Side-chain changes in a nanobody modelled against an Asticcacaulis RelE/ParE family toxin

The nanobody covered a surface where a strand edge met helices on the target, a type II toxin-antitoxin system RelE/ParE family toxin from Asticcacaulis (possibly one domain of it). All structures and outcomes here were computed by a model that predicts the interface, and none was measured in a laboratory.

Target sequence: MSAVKFSLSRQAEHDIREIEDYSAHRGSDKKAADYVRGLFAAFEKLAQRPGIGRARPDIPPPYLVYTVGSHLIIYRYNPKLECVEILNVLHPAMDIEKRLSEAIKEVHKGDADGTR

Starting nanobody sequence: QVQLVESGGGSVQAGGSLRLSCAASGSTSSLNAMAWFRQAPGKGREGVAVIRSGTYYADAVKGRFTISQDNAKNTLYLQMNSLKPEDTAMYYCAATTNVFGEGIRFRDYVYNYWGQGTQVTVSS

Here is the predicted structure of the unmutated complex.
């Protein structure tokens, strides 16, 4: 009944900051912020409806892809935490498999360090 | 599903103090973080203070402002001491249920619930 929440991986936060910085450098601070707000609106939509993304052959399960603007949001639903986990926000021209491999490795490191 | 209402703004001379309050209602138990933002005329909205597992402050207000909350009353506070004319702004209460790290805690796009704001005016 309450909204499912989302969480950002460290790499997803890094991706978002890179996108904001790049957009601000090429345009304006306002346009960059508006674009990033669009990404966050999409994260909220995914939190409400985690199944609307698509599987892709180059994306390992259980991760799905959702497109916003010129970027792909890579995410999964964690039913135990009732949370949509945003793994990356990537441009299609990037080496998707390499970027995901790095991000998944970092998530595993965080899990091994944490006790809940 | 969270509503935020600010109060406590007003006019004060430089060096004075004000205490802002933000009453939160609705699904408040799901909140991960709350924050104060401010916006001066003609400027962008900027983060002032964040409360989460700890408290965090923008450099411009460290040592002068204190963020706190009363969980029993679902109320967020900002104690503002040693006020300066450059603190003049509309102050907004903000909150989010979402999880994020240290690098973006002061960015307004992280917060998905907002109050309507309360004006603080500091005269020289």
């Amino acid at each position: 009944m309450s909204a499912v929440k989302f969480s950002l991986s460290r790499q997803a936060e890094h991706d978002i900051r890179e996108i904001e910085d790049y957009s601000a450098h090429r345009g304006s601070d306002k346009k960059a912020a508006d674009y990033v707000r669009g990404l966050f609106a999409a994260f909220e939509k995914l939190a409400q409806r985690p199944g609307i993304g698509r599987a892709r052959p180059d994306i390992p399960p259980p991760y799905l892809v959702y497109t916003v603007g010129s970027h792909l949001i890579i995410y999964r639903y964690n039913p135990k935490l009732e949370c949509v986990e945003i793994l990356n926000v990537l441009h299609p021209a990037m080496d998707i498999e390499k970027r995901l491999s790095e991000a998944i490795k970092e998530v595993h490191k965080g899990d091994a360090d944490g006790t809940r | 599903q969270v509503q935020l209402v600010e109060s406590g703004g007003g006019s004060v001379q430089a060096g004075g103090s004000l205490r802002l309050s933000c009453a939160a209602s609705g699904s408040t138990s799901s909140l991960n973080a709350m924050a104060w933002f401010r916006q001066a005329p003609g400027k962008g909205r900027e983060g002032v203070a964040v409360i989460r597992s700890g408290t965090y402050y923008a450099d411009a207000v460290k040592g002068r402002f204190t963020i706190s909350q009363d969980n029993a009353k679902n109320t967020l506070y900002l104690q503002m001491n040693s006020l300066k004319p450059e603190d003049t702004a509309m102050y907004y209460c903000a909150a989010t249920t979402n999880v994020f790290g240290e690098g973006i805690r002061f960015r307004d796009y992280v917060y998905n619930y907002w109050g309507q704001g309360t004006q603080v005016t500091v005269s020289s």

The target's strand ran from Lys5 to Leu8. Its helices presented Glu13, Arg17, Glu20, Arg37 and Glu44 alongside the nonpolar Val36 and Phe40. The nanobody reached this surface through its CDR3 loop.

Numbering is sequential along each chain, with no antibody scheme applied. Residues cited below position 50 belong to the target, and the rest to the nanobody. Each mutant was built from and compared with the parent sequence, meaning the best design up to that point.

Mutant 1 carried N98D and N112L. Both asparagines had hydrogen-bonded to target Glu44, and Asn98 also to the backbone of Phe6. The mutant scored below the parent sequence. Asp98 kept the Phe6 contacts but placed a negative charge near Glu44, while Leu112 could only rest against that glutamate. Trading hydrogen bonds for repulsion was the likely cost.

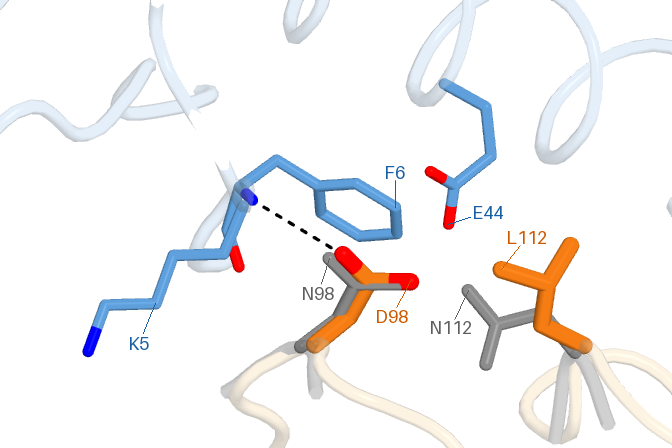
N98D and N112L near target Lys5, Phe6 and Glu44, with old side chains gray, new ones orange and target residues blue. Only one of the repeated predictions is pictured each time, with dashes for its possible hydrogen bonds; a bond that most other predictions lack is treated as absent in the text.

Mutant 2 combined N98F, V99L, G101S and I104F. Asn98 had bridged target Phe6 and Glu44, Val99 had paired backbone to backbone with Phe6 and Leu8, Gly101 had bonded to Glu13, and Ile104 had lain against Glu13 and Arg17. Predicted affinity decreased. Phe98 reached Phe40, Phe104 reached Ile16 and Ser101 bonded to Glu13, but Leu99 lost steady contact. The added packing apparently did not offset the hydrogen bonds lost at 98 and 99.

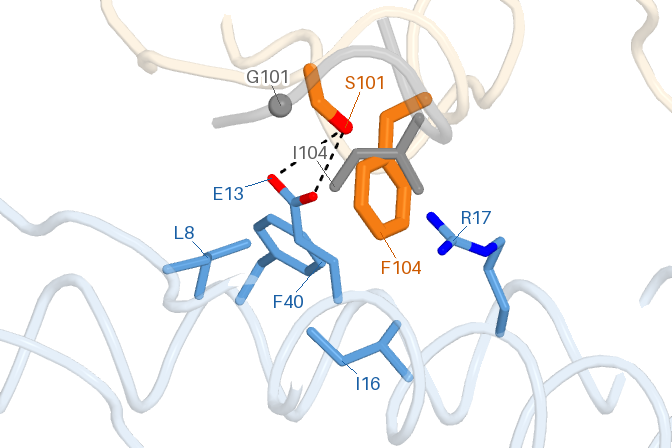
I104F and G101S with target Leu8, Glu13, Ile16, Arg17 and Phe40.

Mutant 3 introduced V99T, E102M, G103Q and I104E. Val99 had held the target strand and Ile104 had met Glu13 and Arg17, whereas Glu102 and Gly103 had only grazed the helix. It underperformed badly in silico. The model could not place the nanobody reliably, so no contacts could be read. Making the nonpolar positions 99 and 104 polar may have contributed.

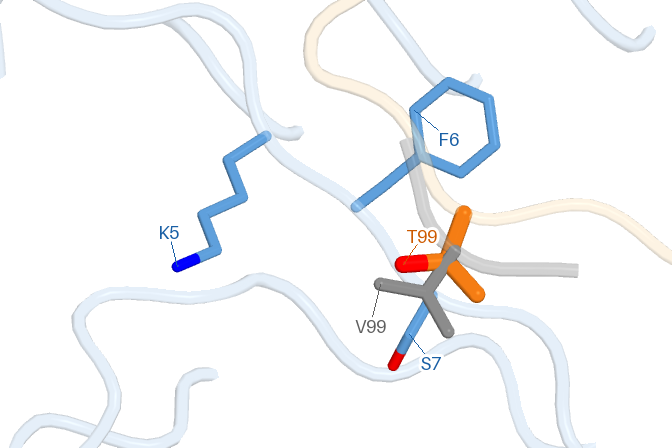
V99T beside target Lys5, Phe6 and Ser7.

Mutant 4 contained N98T, V99P, G101E and Y109L. The original residues at 98, 99 and 101 had hydrogen-bonded to the target strand or Glu13. Tyr109 had bonded to Glu20 and lain across Val36, Arg37 and Phe40. The mutant scored far below the parent sequence, and its binding mode was uncertain. Proline lacks the backbone NH used in strand pairing, and leucine lacks tyrosine's hydroxyl, so either could have mattered.

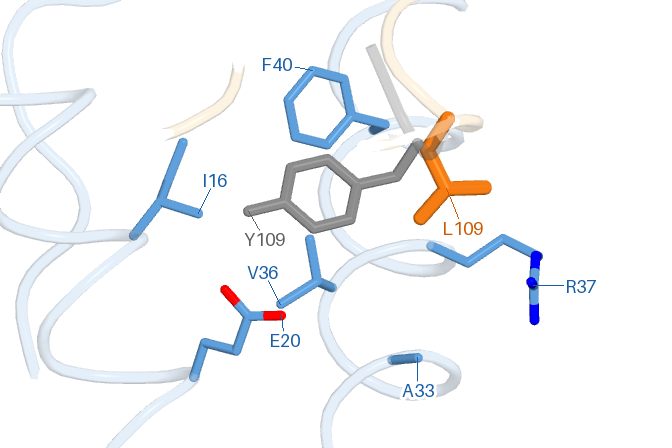
Y109L among target Ile16, Glu20, Ala33, Val36, Arg37 and Phe40.

Mutant 5 paired D108E with Y109A. Asp108 had formed a salt bridge with target Arg37, next to the broad contact made by Tyr109. This mutant was predicted to bind more weakly. Glu108 preserved the bridge, but Ala109 touched only Phe40, and Ile104 traded Arg17 for Phe40. Losing the ring and its bond to Glu20 was the most plausible cause.

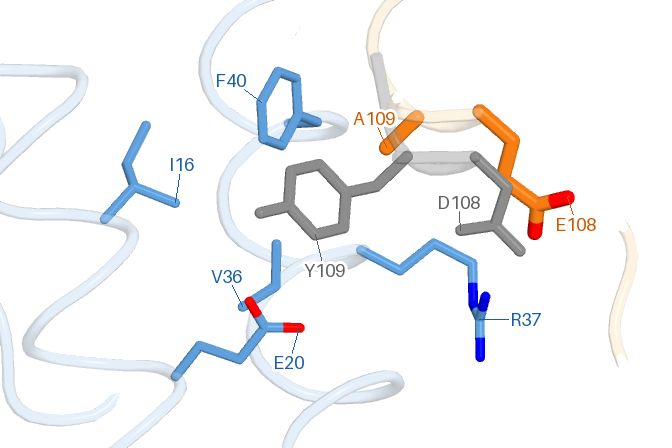
Y109A and D108E with target Ile16, Glu20, Val36, Arg37 and Phe40.

Mutant 6 made the changes G103D and I104L. Gly103 had lightly brushed target Glu13 and Arg17, and Ile104 had packed against both. Predicted affinity was essentially unchanged, and the parent sequence was kept. Asp103 gained a salt bridge with Arg17 but sat near the like-charged Glu13, and Leu104 contacted only Glu13. Gains and losses may have cancelled.

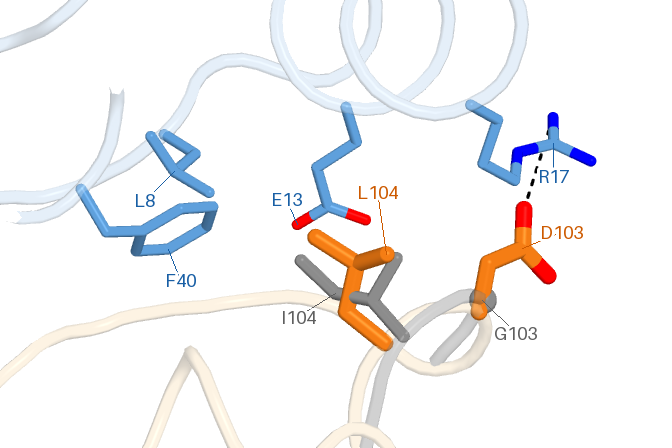
I104L and G103D near target Leu8, Glu13, Arg17 and Phe40.

Mutant 7 carried G103W and R107H. Gly103 had made little contact, while Arg107 had formed a salt bridge with target Glu20. It underperformed the parent sequence in silico. Trp103 covered Glu13, Ile16 and Arg17, and Ile104 left Glu13 and Arg17 for Phe40. His107 scarcely reached Glu20, and Tyr109 no longer packed against it. The lost bridge, the displaced isoleucine or both probably outweighed the new aromatic contact.

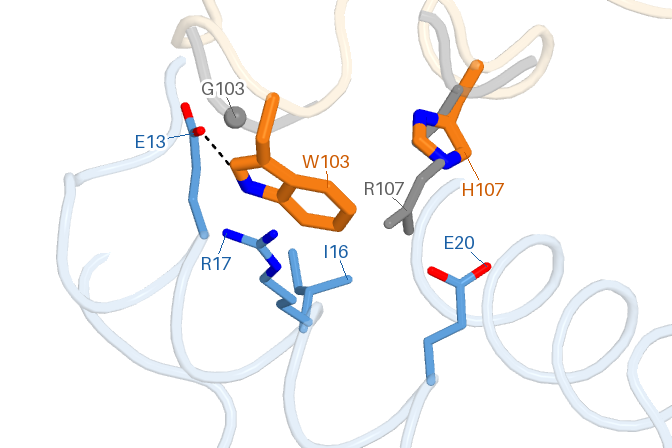
G103W and R107H with target Glu13, Ile16, Arg17 and Glu20.

Mutant 8 combined N98I, R107N, Y109R and N112R. Asn98 and Asn112 had bonded to target Glu44, and Arg107 and Tyr109 to Glu20. Predicted affinity decreased sharply, and no dependable complex emerged. Arginines might seem suited to these glutamates, but they evidently could not compensate for replacing the partners of both at once.

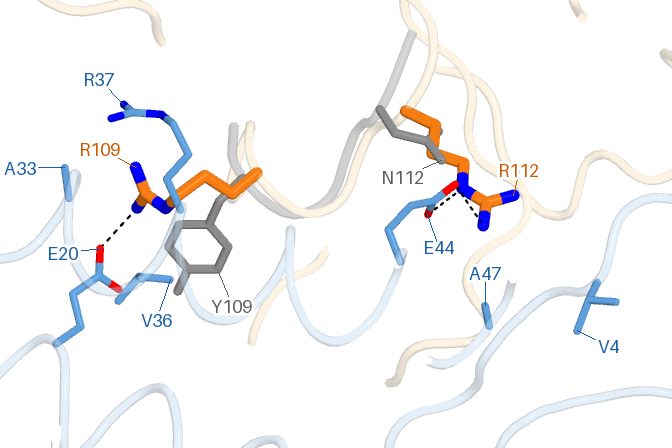
Y109R and N112R with target Val4, Glu20, Ala33, Val36, Arg37, Glu44 and Ala47.

Mutant 9 introduced N98D, V99I, G101L and N112Y. The asparagines had engaged target Glu44, Val99 the strand, and Gly101 Glu13. The result scored well below the parent sequence, with a large drop and no trustworthy placement. Repulsion between Asp98 and Glu44, as in mutant 1, or crowding at 101 could have contributed, but no single change could be blamed.

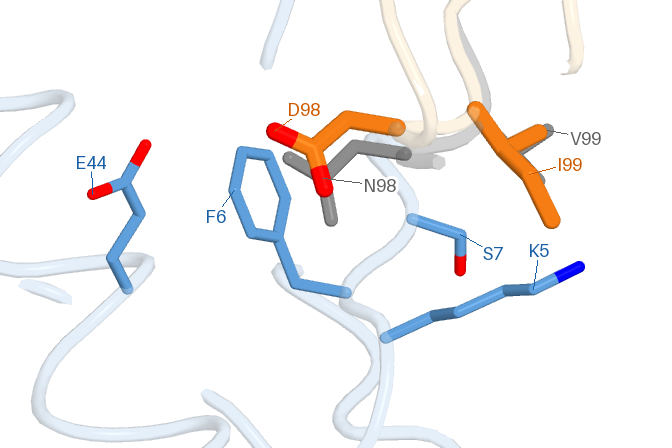
V99I and N98D beside target Lys5, Phe6, Ser7 and Glu44.

Mutant 10 contained N98H and G103E. Asn98 had bonded to target Glu44 and the Phe6 backbone, and Gly103 had skimmed Glu13 and Arg17. It scored level with the parent sequence and was not adopted. His98 retained only packing on Phe6, while Glu103 bonded to His14 and made a backbone hydrogen bond with Glu13. The bonds at 98 thus seemed dispensable, perhaps because new ones formed elsewhere.

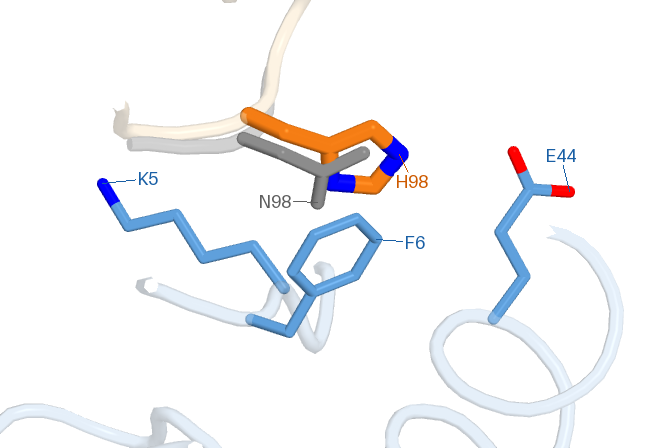
N98H near target Lys5, Phe6 and Glu44.

Mutant 11 paired N98L with Y109D. Asn98 had linked target Phe6 and Glu44, and Tyr109 had spanned Glu20, Val36, Arg37 and Phe40. Binding was predicted to be much weaker, and the model settled on no reliable arrangement. Aspartate would bring a negative charge toward Glu20 and leave nonpolar surface uncovered, making Y109D the likelier cause.

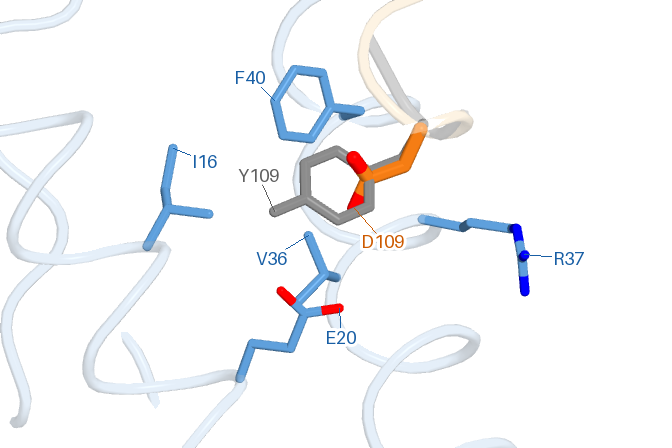
Y109D laid onto the pose of the parent sequence, with target Ile16, Glu20, Val36, Arg37 and Phe40.

Mutant 12 made the changes G101S and D108E. The Gly101 backbone had bonded to target Glu13, and Asp108 had paired with Arg37. The mutant scored below the parent sequence. Both interactions survived, and Ser101 added a side-chain bond to Glu13, so the contacts did not explain the decline.

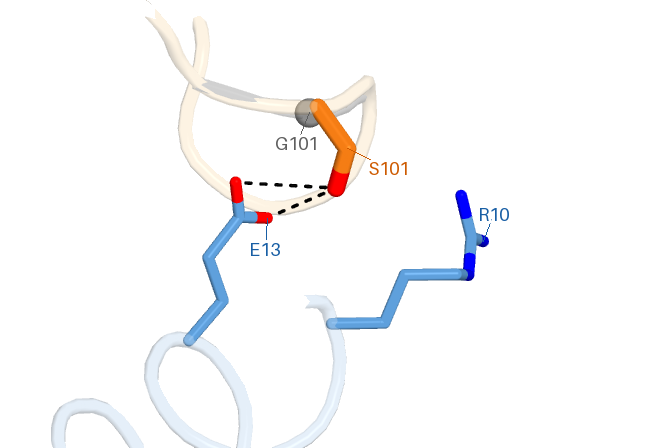
G101S beside target Arg10 and Glu13.

Mutant 13 carried T97R, N98L, E102N and G103D. Asn98 had bonded to target Phe6 and Glu44, whereas Thr97 had only grazed Lys5, and Glu102 and Gly103 had brushed Glu13. It matched the parent sequence in silico without replacing it. The nanobody shifted, Val99 lost its strand pairing, Arg97 made no lasting contact and Leu98 kept only Phe6 packing. New packing of Asp103 on Glu13 and His14, and of Arg107 on Arg17, may have compensated.

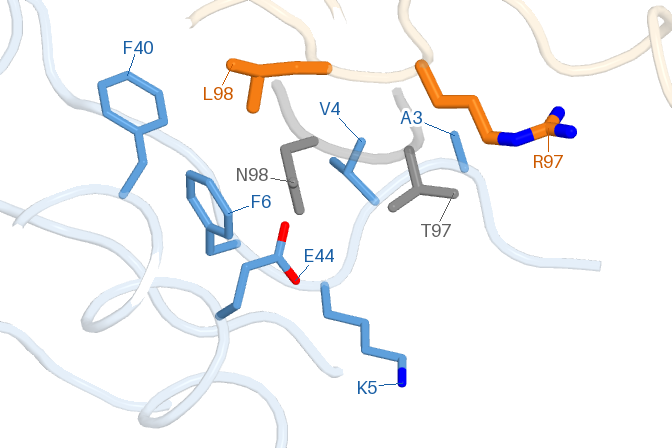
N98L and T97R with target Ala3, Val4, Lys5, Phe6, Phe40 and Glu44.

Mutant 14 combined T97S and V99I. Thr97 had lain at the margin near target Lys5, and Val99 had paired with Phe6 and Leu8 while resting on Ser7. Predicted affinity increased, and this mutant became the parent sequence. Both positions kept the same contacts, leaving the gain unexplained. Isoleucine shares valine's strand-favoring β-branch and might have fitted Ser7 better, but neither change was tested alone.

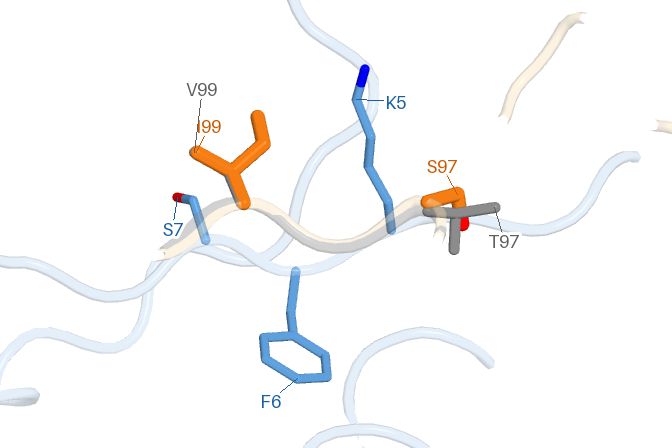
V99I and T97S beside target Lys5, Phe6 and Ser7.

Mutant 15 introduced R52K in CDR2, with I104L, R105M and V110A. Arg52 and Arg105 had made no steady target contact. Ile104 had packed on Glu13 and Arg17, with a backbone bond to Glu13 in this parent, and Val110 had rested on Phe40. The mutant outperformed the parent sequence in silico and replaced it. Leu104 kept the packing, Ala110 hardly reached Phe40, and Lys52 and Met105 stayed clear of the target. Backbone bonds from 103 and 104 to Glu13 disappeared, while Phe100 gained contact with Leu8. That nonpolar contact may have helped, although no individual change could be credited.

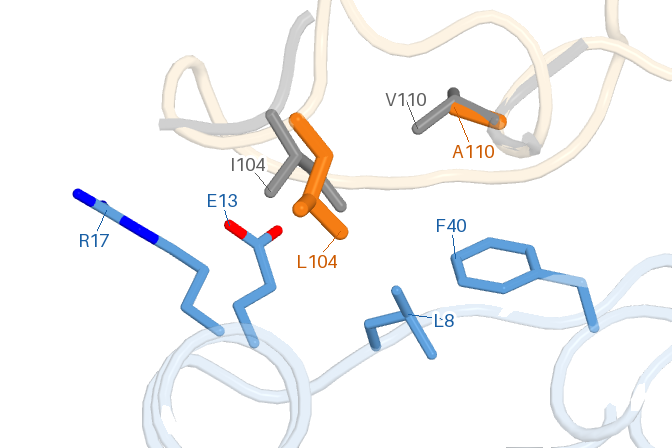
I104L and V110A near target Leu8, Glu13, Arg17 and Phe40.

Mutant 16 contained N98F, I99T, L104D and A110G. Asn98 and Ile99 had held the target strand, Leu104 had lain on Glu13 and Arg17, and Ala110 had skimmed Phe40. Predicted affinity decreased steeply, and the model found no convincing placement. As in mutant 3, threonine at 99 accompanied an acid at 104, suggesting that at least one of these positions needed a nonpolar side chain.

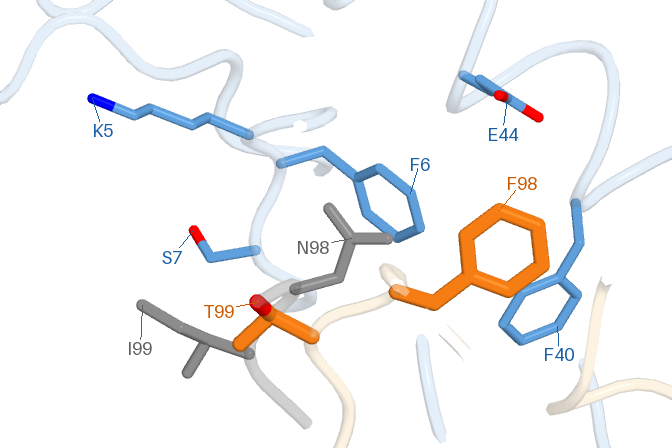
N98F and I99T with target Lys5, Phe6, Ser7, Phe40 and Glu44.

The best design overall was mutant 15, carrying R52K, T97S, V99I, I104L, R105M and V110A. It scored far above the starting nanobody, and its interface was predicted with confidence.

Final nanobody sequence: QVQLVESGGGSVQAGGSLRLSCAASGSTSSLNAMAWFRQAPGKGREGVAVIKSGTYYADAVKGRFTISQDNAKNTLYLQMNSLKPEDTAMYYCAATSNIFGEGLMFRDYAYNYWGQGTQVTVSS

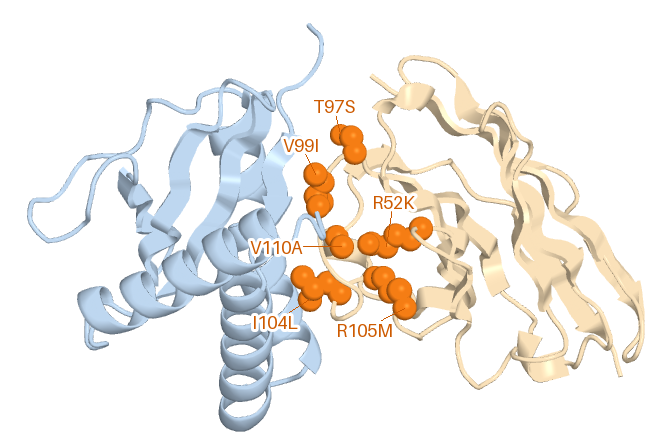
The whole final complex, with the target pale blue, the nanobody pale orange and side chains that differ from the start as orange spheres.

For this target, the predictions favored a CDR3 that paired with the exposed strand and matched the charges on the helices. At the strand, they favored a nonpolar, β-branched residue at 99, with Phe100 against target Leu8. Along the helices, they favored glycine at 101 beside Glu13, leucine or isoleucine at 104 over Glu13 and Arg17, Arg107 opposite Glu20 and Asp108 opposite Arg37. Tyr109 supplied both a hydroxyl for Glu20 and a ring for Val36, Arg37 and Phe40, and every mutant lacking it scored lower. Neutral amides at 98 and 112 suited Glu44, although histidine or leucine at 98 was tolerated in some combinations. Position 103 accepted acids without net gain, and 110 could be as small as alanine.

The predictions disfavored aspartate at 98 or 109 near the target's glutamates, side chains at 101, threonine at 99 together with an acid at 104, and added aromatic bulk at the expense of existing polar contacts. Because every mutant carried several changes, these preferences remained inferences from combinations.